# Fitting a nanobody to a PqqD family protein

A single tyrosine stands at one edge of this site on a PqqD family protein from Thomasclavelia. It belongs to a helical surface that mixes hydrophobic and polar side chains, bordered by a short, charged loop. The binder is a 125-residue nanobody.

Target: MKISNEYIIRDIAGEYIIVPVGQVALDFQGLITVNEIGVYIWELLQKKEITFDNLLAAILNEYDVSQTVAKQDLIDFLNQLIKRKILLDNGKIVEELMDEKKV

Starting nanobody: QVQLVESGGGSVQAGGSLRLSCVASGDTRFIFTWGWFRQAPGKEREGVAALLTVNGSTYYADSVKGRFTVSLDNAKNTVYLQMNSLKPEDTALYYCAASDDYDTVSLRPEDYDYWGQGTQVTVSA

Structure prediction before any mutation:
């Protein structure tokens, strides 16, 4: 999984916001605000392809959170990215929402 | 950036043990692979041990398997190399290295972005 190049994170008025660039900026599905952990997830997804399991492991190693809470929060965040066509898998837009039973 | 500082080197007789430490400082949030390397005079730098933080996977050079153990204290951003049953052939300058590669462990120097200054290990016959 990886982030589309058509999106960036900006610090706007003290909040981190995912914003589209270029042609995708014409899509007004709303903005995603991100907290510190969301910025960390975004930065991991920008570097290169990462699996769900490795992404979850990175979060658990960096932050003091339970595995159950972190897994659900990660699924919820990735599903927001999927709905806005931000998330890629091997260069292709991910269209199927994630479910706890499938990951 | 990331800075790496090794310690724990020294002189020991064959059959002895040493424990090396490497402390990372700076922006350590993206260190996912740790490596130990060594270079003897007149030889190329060679990989000794590597550790992948996300799943704890380790990989060792054949020459050190069963004698050396790499471990991580993630809370202290510190990797260790426990060296047991030391041989004169283990005499080298030992380097710590780090990478943001979360997919594989590696013993190749070109896969690492950050390097320490090295600590000397000398094993007497």

All structures and outcomes here are computed, with each effect inferred by comparing predicted complexes, and nothing is measured. Residues are numbered sequentially along each chain, without an antibody scheme. Every change is made in the binder, and each variant is built from and compared with the reference, the best design so far.

## CDR1 and CDR3 on the helices and loop

The binder's F32, in CDR1, rests against the target's L44 and A58. True or false: F32Y would cost the binder some of its predicted binding.

Result: True, the model loses binding. No reliable pose emerges, so new contacts cannot be read. The added hydroxyl may be poorly accommodated against two nonpolar side chains.

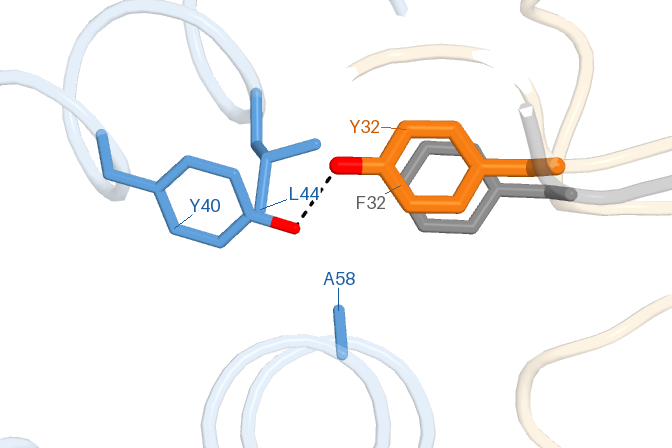
F32Y beside target Y40, L44 and A58, with the old side chain gray, the new one orange and target residues blue, as in all close-ups. Throughout, dashed lines are the polar contacts of just the one model drawn; only those that persist from model to model count as bonds in the text.

The binder's Y102, in CDR3, lies along the target's K48, E49 and I50. It hydrogen bonds to the backbone of K48 and E49, and through its own backbone to target N54. Would you expect Y102S to hold the target more firmly than the reference does?

Result: No, less firmly in the prediction, and its placement is uncertain. Serine keeps a hydroxyl but probably offers too little nonpolar surface to cover the loop.

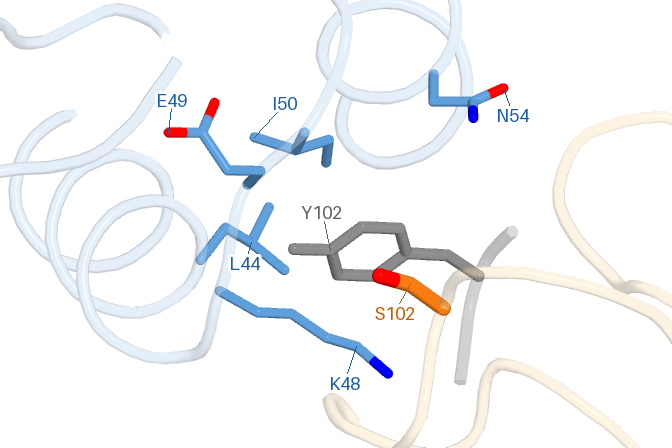
Y102S, laid onto the reference pose, near target K48, E49, I50 and N54.

The binder's R29, in CDR1, touches the target's Y40 and E62, makes a backbone hydrogen bond to Y40 and forms a salt bridge with E43. Compare a variant carrying R29Y and Y102H, which also replaces the tyrosine on the target's loop, with the reference: which is predicted to bind more tightly?

Result: The reference. The variant has no dependable pose. Lost charge at 29 or a smaller, more polar ring at 102 could be responsible.

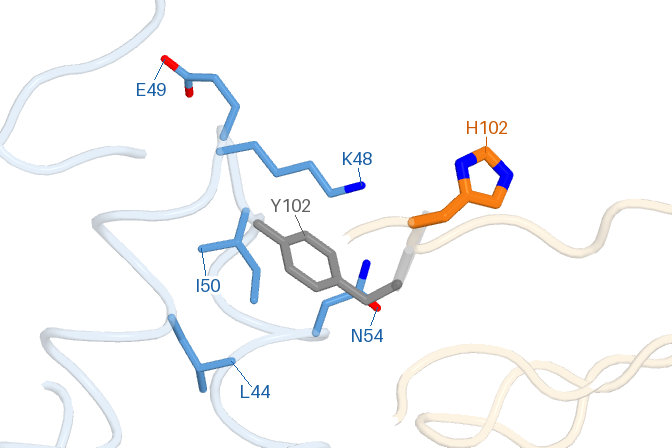
Y102H, laid onto the reference pose, near target K48, E49, I50 and N54.

R29H and Y102D replace the same arginine by target Y40 and the same tyrosine on the loop. Is this variant a stronger predicted binder than the reference?

Result: No, weaker, again without a clear placement. Histidine is shorter than arginine and mostly neutral, while aspartate would bring negative charge near target I50 and E49. Their effects cannot be separated.

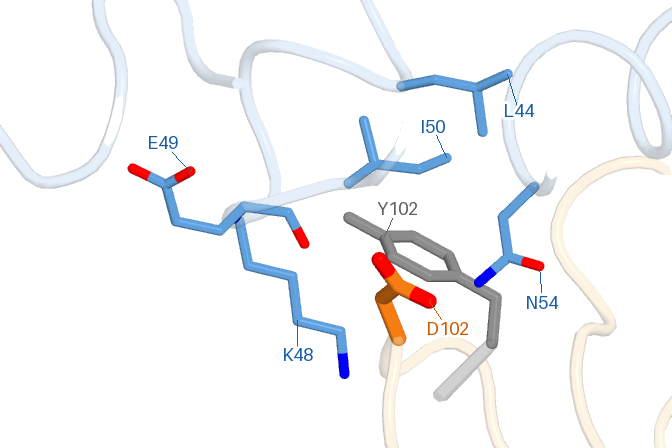
Y102D, laid onto the reference pose, near target K48, E49, I50 and N54.

The binder's D100, in CDR3, lies against the target's K47 and forms a salt bridge with it, while binder F32 covers target L44 and A58. True or false: F32W with D100R would reduce predicted binding.

Result: True, binding is predicted to fall, and the model cannot place the binder with confidence. Tryptophan may crowd the helices, arginine may repel the lysine, or both.

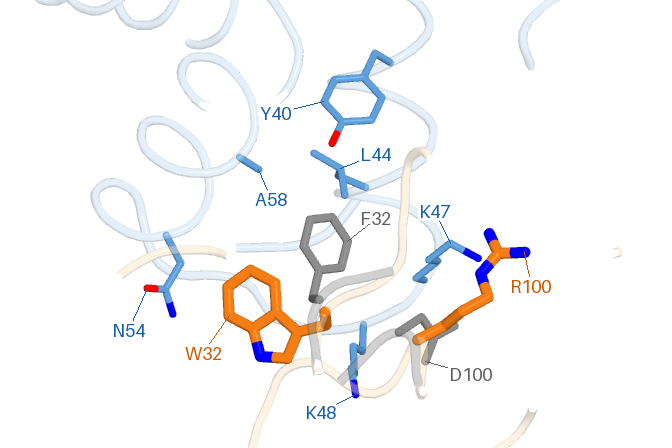
F32W and D100R, laid onto the reference pose, near target L44, K47, K48 and A58.

Y102I exchanges the ring that lies on the target's loop, and hydrogen bonds to it, for a branched hydrocarbon. Do you think it leaves the target bound more firmly?

Result: Yes, more firmly in the model, and Y102I becomes the reference. I102 nestles against the target's I50 and N54 without the former hydrogen bonds. Nonpolar fit seems to matter more here than those bonds did.

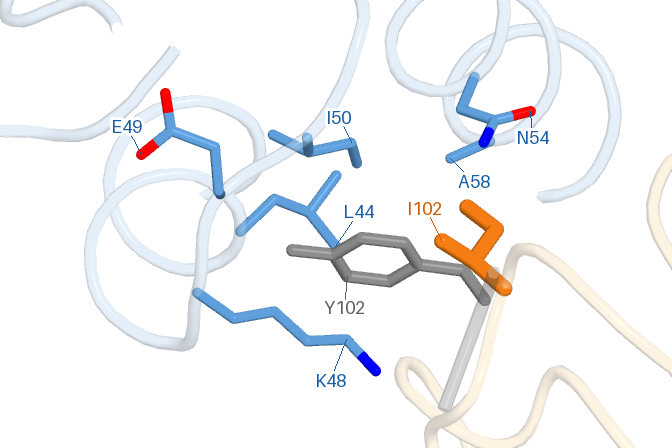
Y102I beside target K48, E49, I50 and N54.

## CDR3 and the target's lysines

I102W puts a large ring in place of the isoleucine touching target I50 and N54. Which has the tighter predicted binding, this variant or the reference?

Result: The reference. W102 reaches the target's L44, K47, K48 and I50, binder R29 gains contact with target Y40, and binder D101 pairs with target K48. However, binder D100 loses its salt bridge and backbone hydrogen bond to K48. The broader coverage apparently does not repay the rearrangement in this setting.

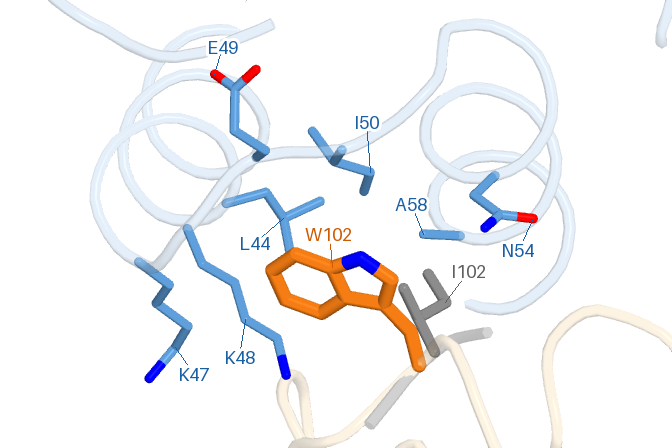
I102W beside target L44, K47, K48, I50 and N54.

In the reference, the binder's D100 now makes a salt bridge and a backbone hydrogen bond with target K48. Is the D100N variant a stronger binder in the model?

Result: No, weaker. N100 makes no lasting contact with the target, although binder V54 picks up target N61. Asparagine has nearly the shape of aspartate, so the missing charge is the likely cause.

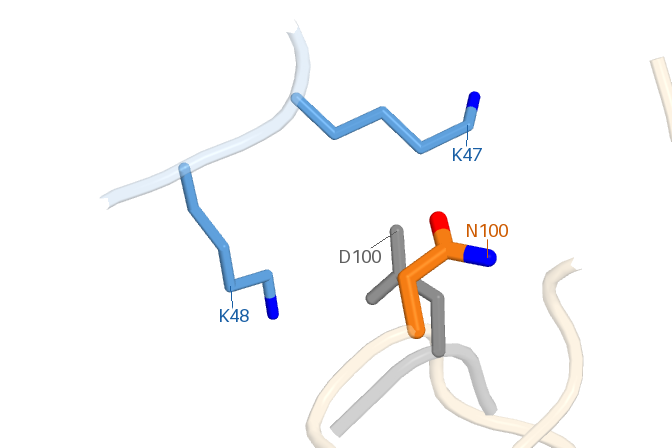
D100N beside target K47 and K48.

D100E lengthens the same acid, the partner of target K48, by one carbon. True or false: this would cost some predicted binding.

Result: False; predicted binding stays about the same, and the reference keeps D100. E100 retains the backbone hydrogen bond to target K48 and moves its salt bridge to K47. With two flexible lysines nearby, charge appears to count for more than exact reach.

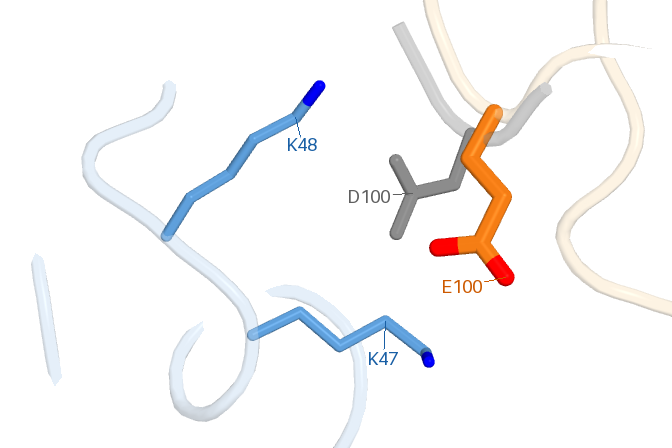
D100E beside target K47 and K48.

## CDR2 and CDR3 across the hydrophobic patch

The binder's V54, in CDR2, touches the target's A57, and binder I102 touches target I50 and N54. What do you expect of V54L together with I102W: is the target held more firmly?

Result: Yes, far more firmly in the prediction, and both changes enter the reference. Binder L54 spans the target's N54, A57 and A58, while W102 covers L44, K47, K48 and I50. Binder D100 shifts from target K48 to K47, binder D101 and D103 both form salt bridges with K48, and binder F30 leaves K47.

Since I102W alone is predicted to weaken binding, V54L makes the difference between the two tryptophan variants. Its longer side chain probably fills space along the helix and helps seat CDR3. Leucine is not tested alongside I102, so the tryptophan's share remains unknown.

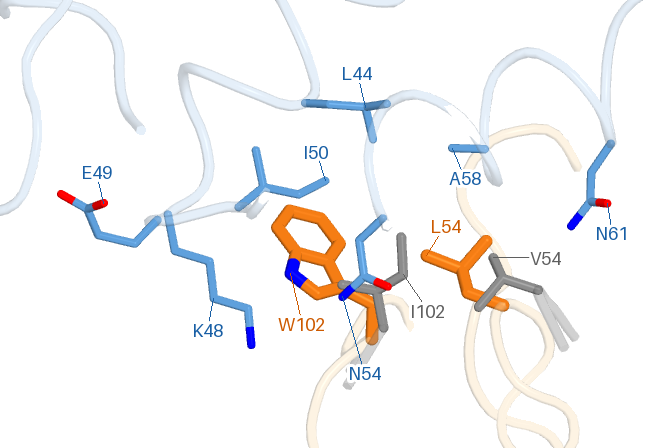
I102W and V54L beside target L44, K48, I50, N54 and A58.

The binder's W34, in CDR1, has no consistent target contact, whereas W102 covers target L44, K47, K48 and I50. Compare W34R plus W102E with the reference: which should bind more tightly?

Result: The reference, by a wide predicted margin. R34 also stays off the target. E102 pairs with target K48 and touches I50 and N54, while binder D103 gives up K48 for a hydrogen bond to target N54. Binder L54 slides from target N54 toward N61. Losing the large nonpolar ring at 102 may explain the drop, but R34 could also disturb the nanobody's own packing.

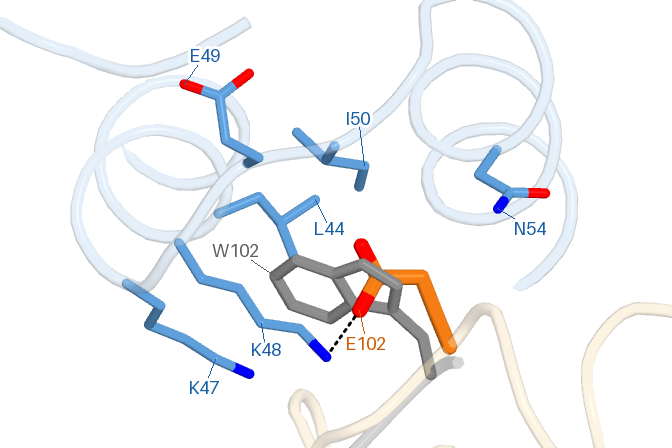
W102E beside target L44, K47, K48, I50 and N54.

## CDR1 around the tyrosine, with its CDR3 partners

The binder's R29 now lies against target Y40 and E62 and keeps its backbone hydrogen bond to Y40. Is R29I a stronger predicted binder than the reference?

Result: No, far weaker, with no trustworthy pose. A short, branched, uncharged side chain probably cannot match arginine's reach along the tyrosine or its attraction to the nearby glutamates.

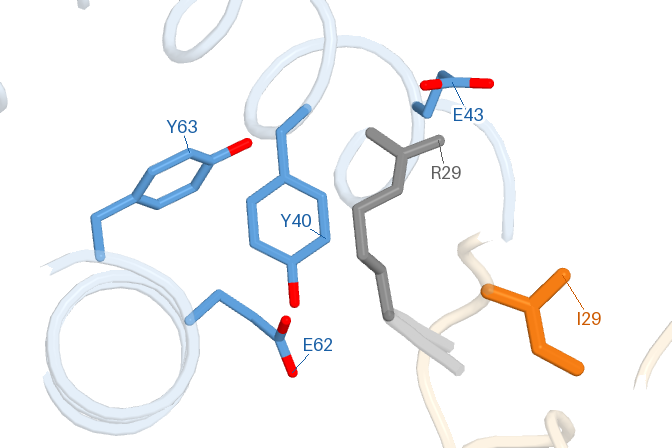
R29I, laid onto the reference pose, near target Y40, E43 and E62.

The binder's T28, in CDR1, only grazes target E62. True or false: T28W would give up some predicted binding.

Result: True, the model shows a loss. W28 does settle against E62, so the contacts alone do not explain it. An exposed acid may simply be a poor partner for a bulky ring.

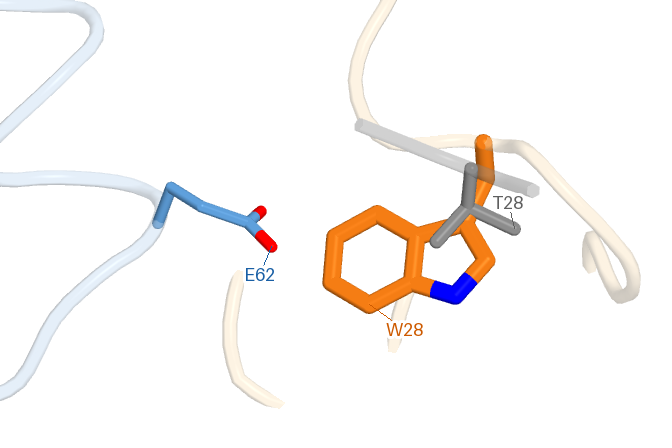
T28W beside target E62.

The binder's F30, in CDR1, sits on the target's Y40, E43 and L44, and binder D101 forms a salt bridge with target K48. Would you say that F30W with D101K grips the target more firmly?

Result: No, far less firmly in the prediction, and the arrangement of the complex is uncertain. The larger ring may not fit, and K101 would face a like charge. Either could be enough.

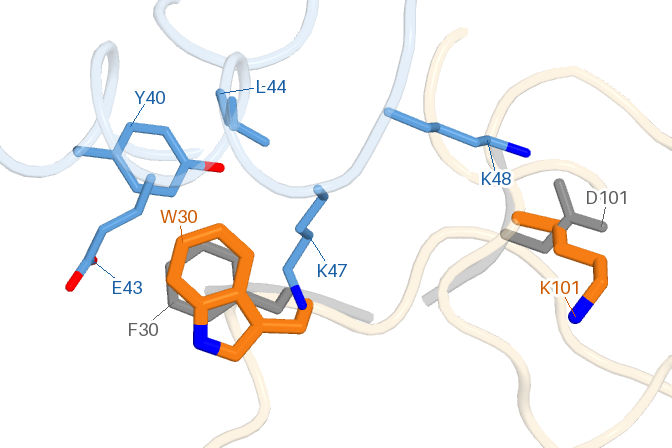
F30W and D101K near target Y40, E43, L44, K47 and K48.

F30L and W102D replace two rings that both touch target L44, one on the Y40 side and one by the loop. Between this variant and the reference, which is the tighter predicted binder?

Result: The reference, by a long way. The model finds no convincing pose for the variant. Together, the changes likely remove much of the nonpolar cover around target L44.

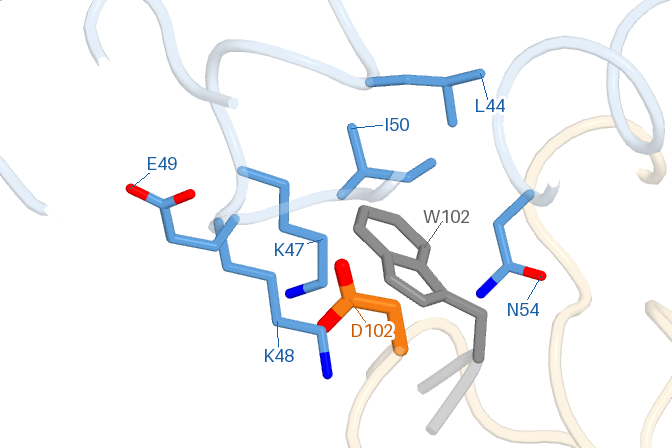
W102D, laid onto the reference pose, near target L44, K47, K48 and I50.

R29K and F30L alter the neighbors that flank target Y40, where the arginine also touches E62 and the phenylalanine touches E43 and L44. Is this variant stronger than the reference in the model?

Result: No, weaker. K29 still touches target Y40 and E62 and forms a salt bridge with E43, but lacks the backbone hydrogen bond. L30 has no stable contact. Binder F32 loses target A58, while the binder's framework N74 gains a hydrogen bond to the backbone of target N61. The contacts point toward leucine being too small, though neither change is tested alone.

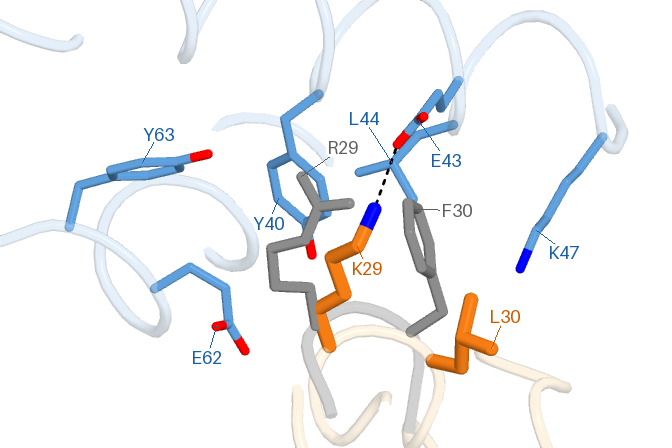
R29K and F30L beside target Y40, E43, L44 and E62.

Binder F32 still rests on target L44 and A58, and binder D100 lies against target K47 in a salt bridge. True or false: F32V with D100H would sacrifice predicted binding.

Result: True, a large loss is predicted, and no pose can be relied on. Valine may leave a gap against the helices, and histidine removes the negative charge. The blame cannot be divided between them.

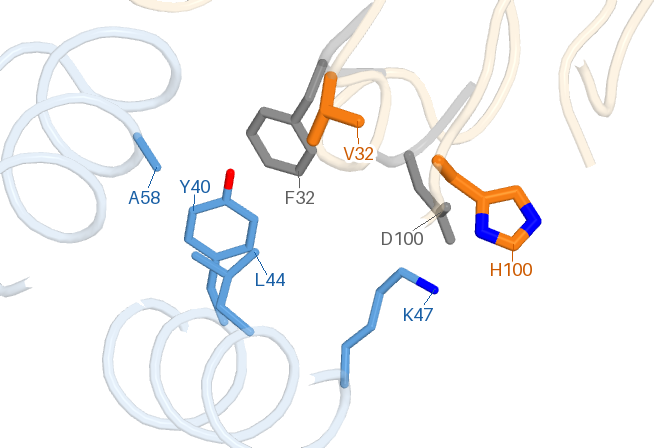
F32V and D100H, laid onto the reference pose, near target L44, K47 and A58.

## The polar rim

The binder's D103, in CDR3, shares target K48 with binder D101 through a salt bridge. Do you expect D103N to bind more firmly than the reference?

Result: No, less firmly in the model. N103 only brushes target E49 and N54. Binder D100 also stops lying against target K47, which binder F30 now touches. As at position 100, the amide seems unable to replace the acid's charge.

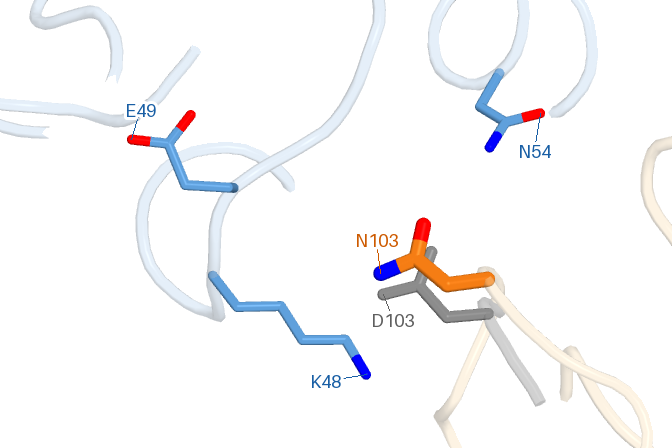
D103N beside target K48, E49 and N54.

The binder's T53, in CDR2, makes only marginal contact with target N61. Compare T53I with the reference: which is expected to bind more tightly?

Result: The reference. I53 remains just as marginal, and binder N74 gains a hydrogen bond to target N61. These contacts offer no clear reason for the predicted loss.

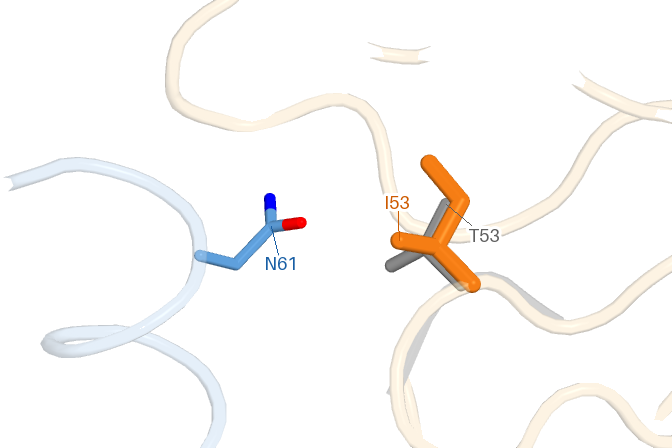
T53I beside target N61.

## The assembled interface

The best design overall carries V54L and Y102W, the latter reached by way of isoleucine. It is predicted to bind far better than the starting nanobody, with moderate confidence in the modelled interface.

Final nanobody: QVQLVESGGGSVQAGGSLRLSCVASGDTRFIFTWGWFRQAPGKEREGVAALLTLNGSTYYADSVKGRFTVSLDNAKNTVYLQMNSLKPEDTALYYCAASDDWDTVSLRPEDYDYWGQGTQVTVSA

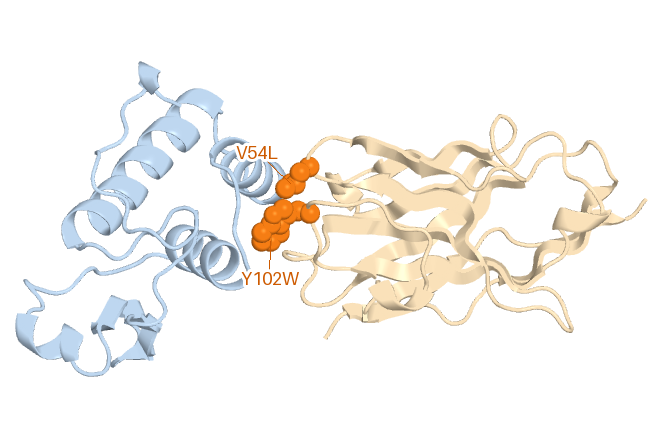
The whole final complex, with the target pale blue, the binder pale orange and the side chains that differ from the start as orange spheres.

## What this target wants from a binder

The predictions favor a hydrophobic center with matched charges on either side. Binder F30 and F32 cover the helical surface around target L44, and no variant replacing either phenylalanine improves on it, although only F32Y is tested alone. Binder L54 extends the cover across target N54, A57 and A58. Position 102 favors a substantial hydrophobic side chain against target I50: isoleucine does better than tryptophan alongside V54, while tryptophan with L54 is the best combination tried.

On one flank, the models favor a long, positive side chain at binder position 29, with arginine lying by target Y40 and E62. On the other, they favor acids at binder positions 100, 101 and 103, facing target K47 and K48. Glutamate serves about as well as aspartate at 100 in the one setting tested, and the evidence for 101 comes only from its salt bridge and a paired change.

The predictions argue against neutralizing or reversing those acids, putting small polar or acidic residues at 102, placing isoleucine at 29, and adding hydrophobic bulk at the rim positions 28 and 53.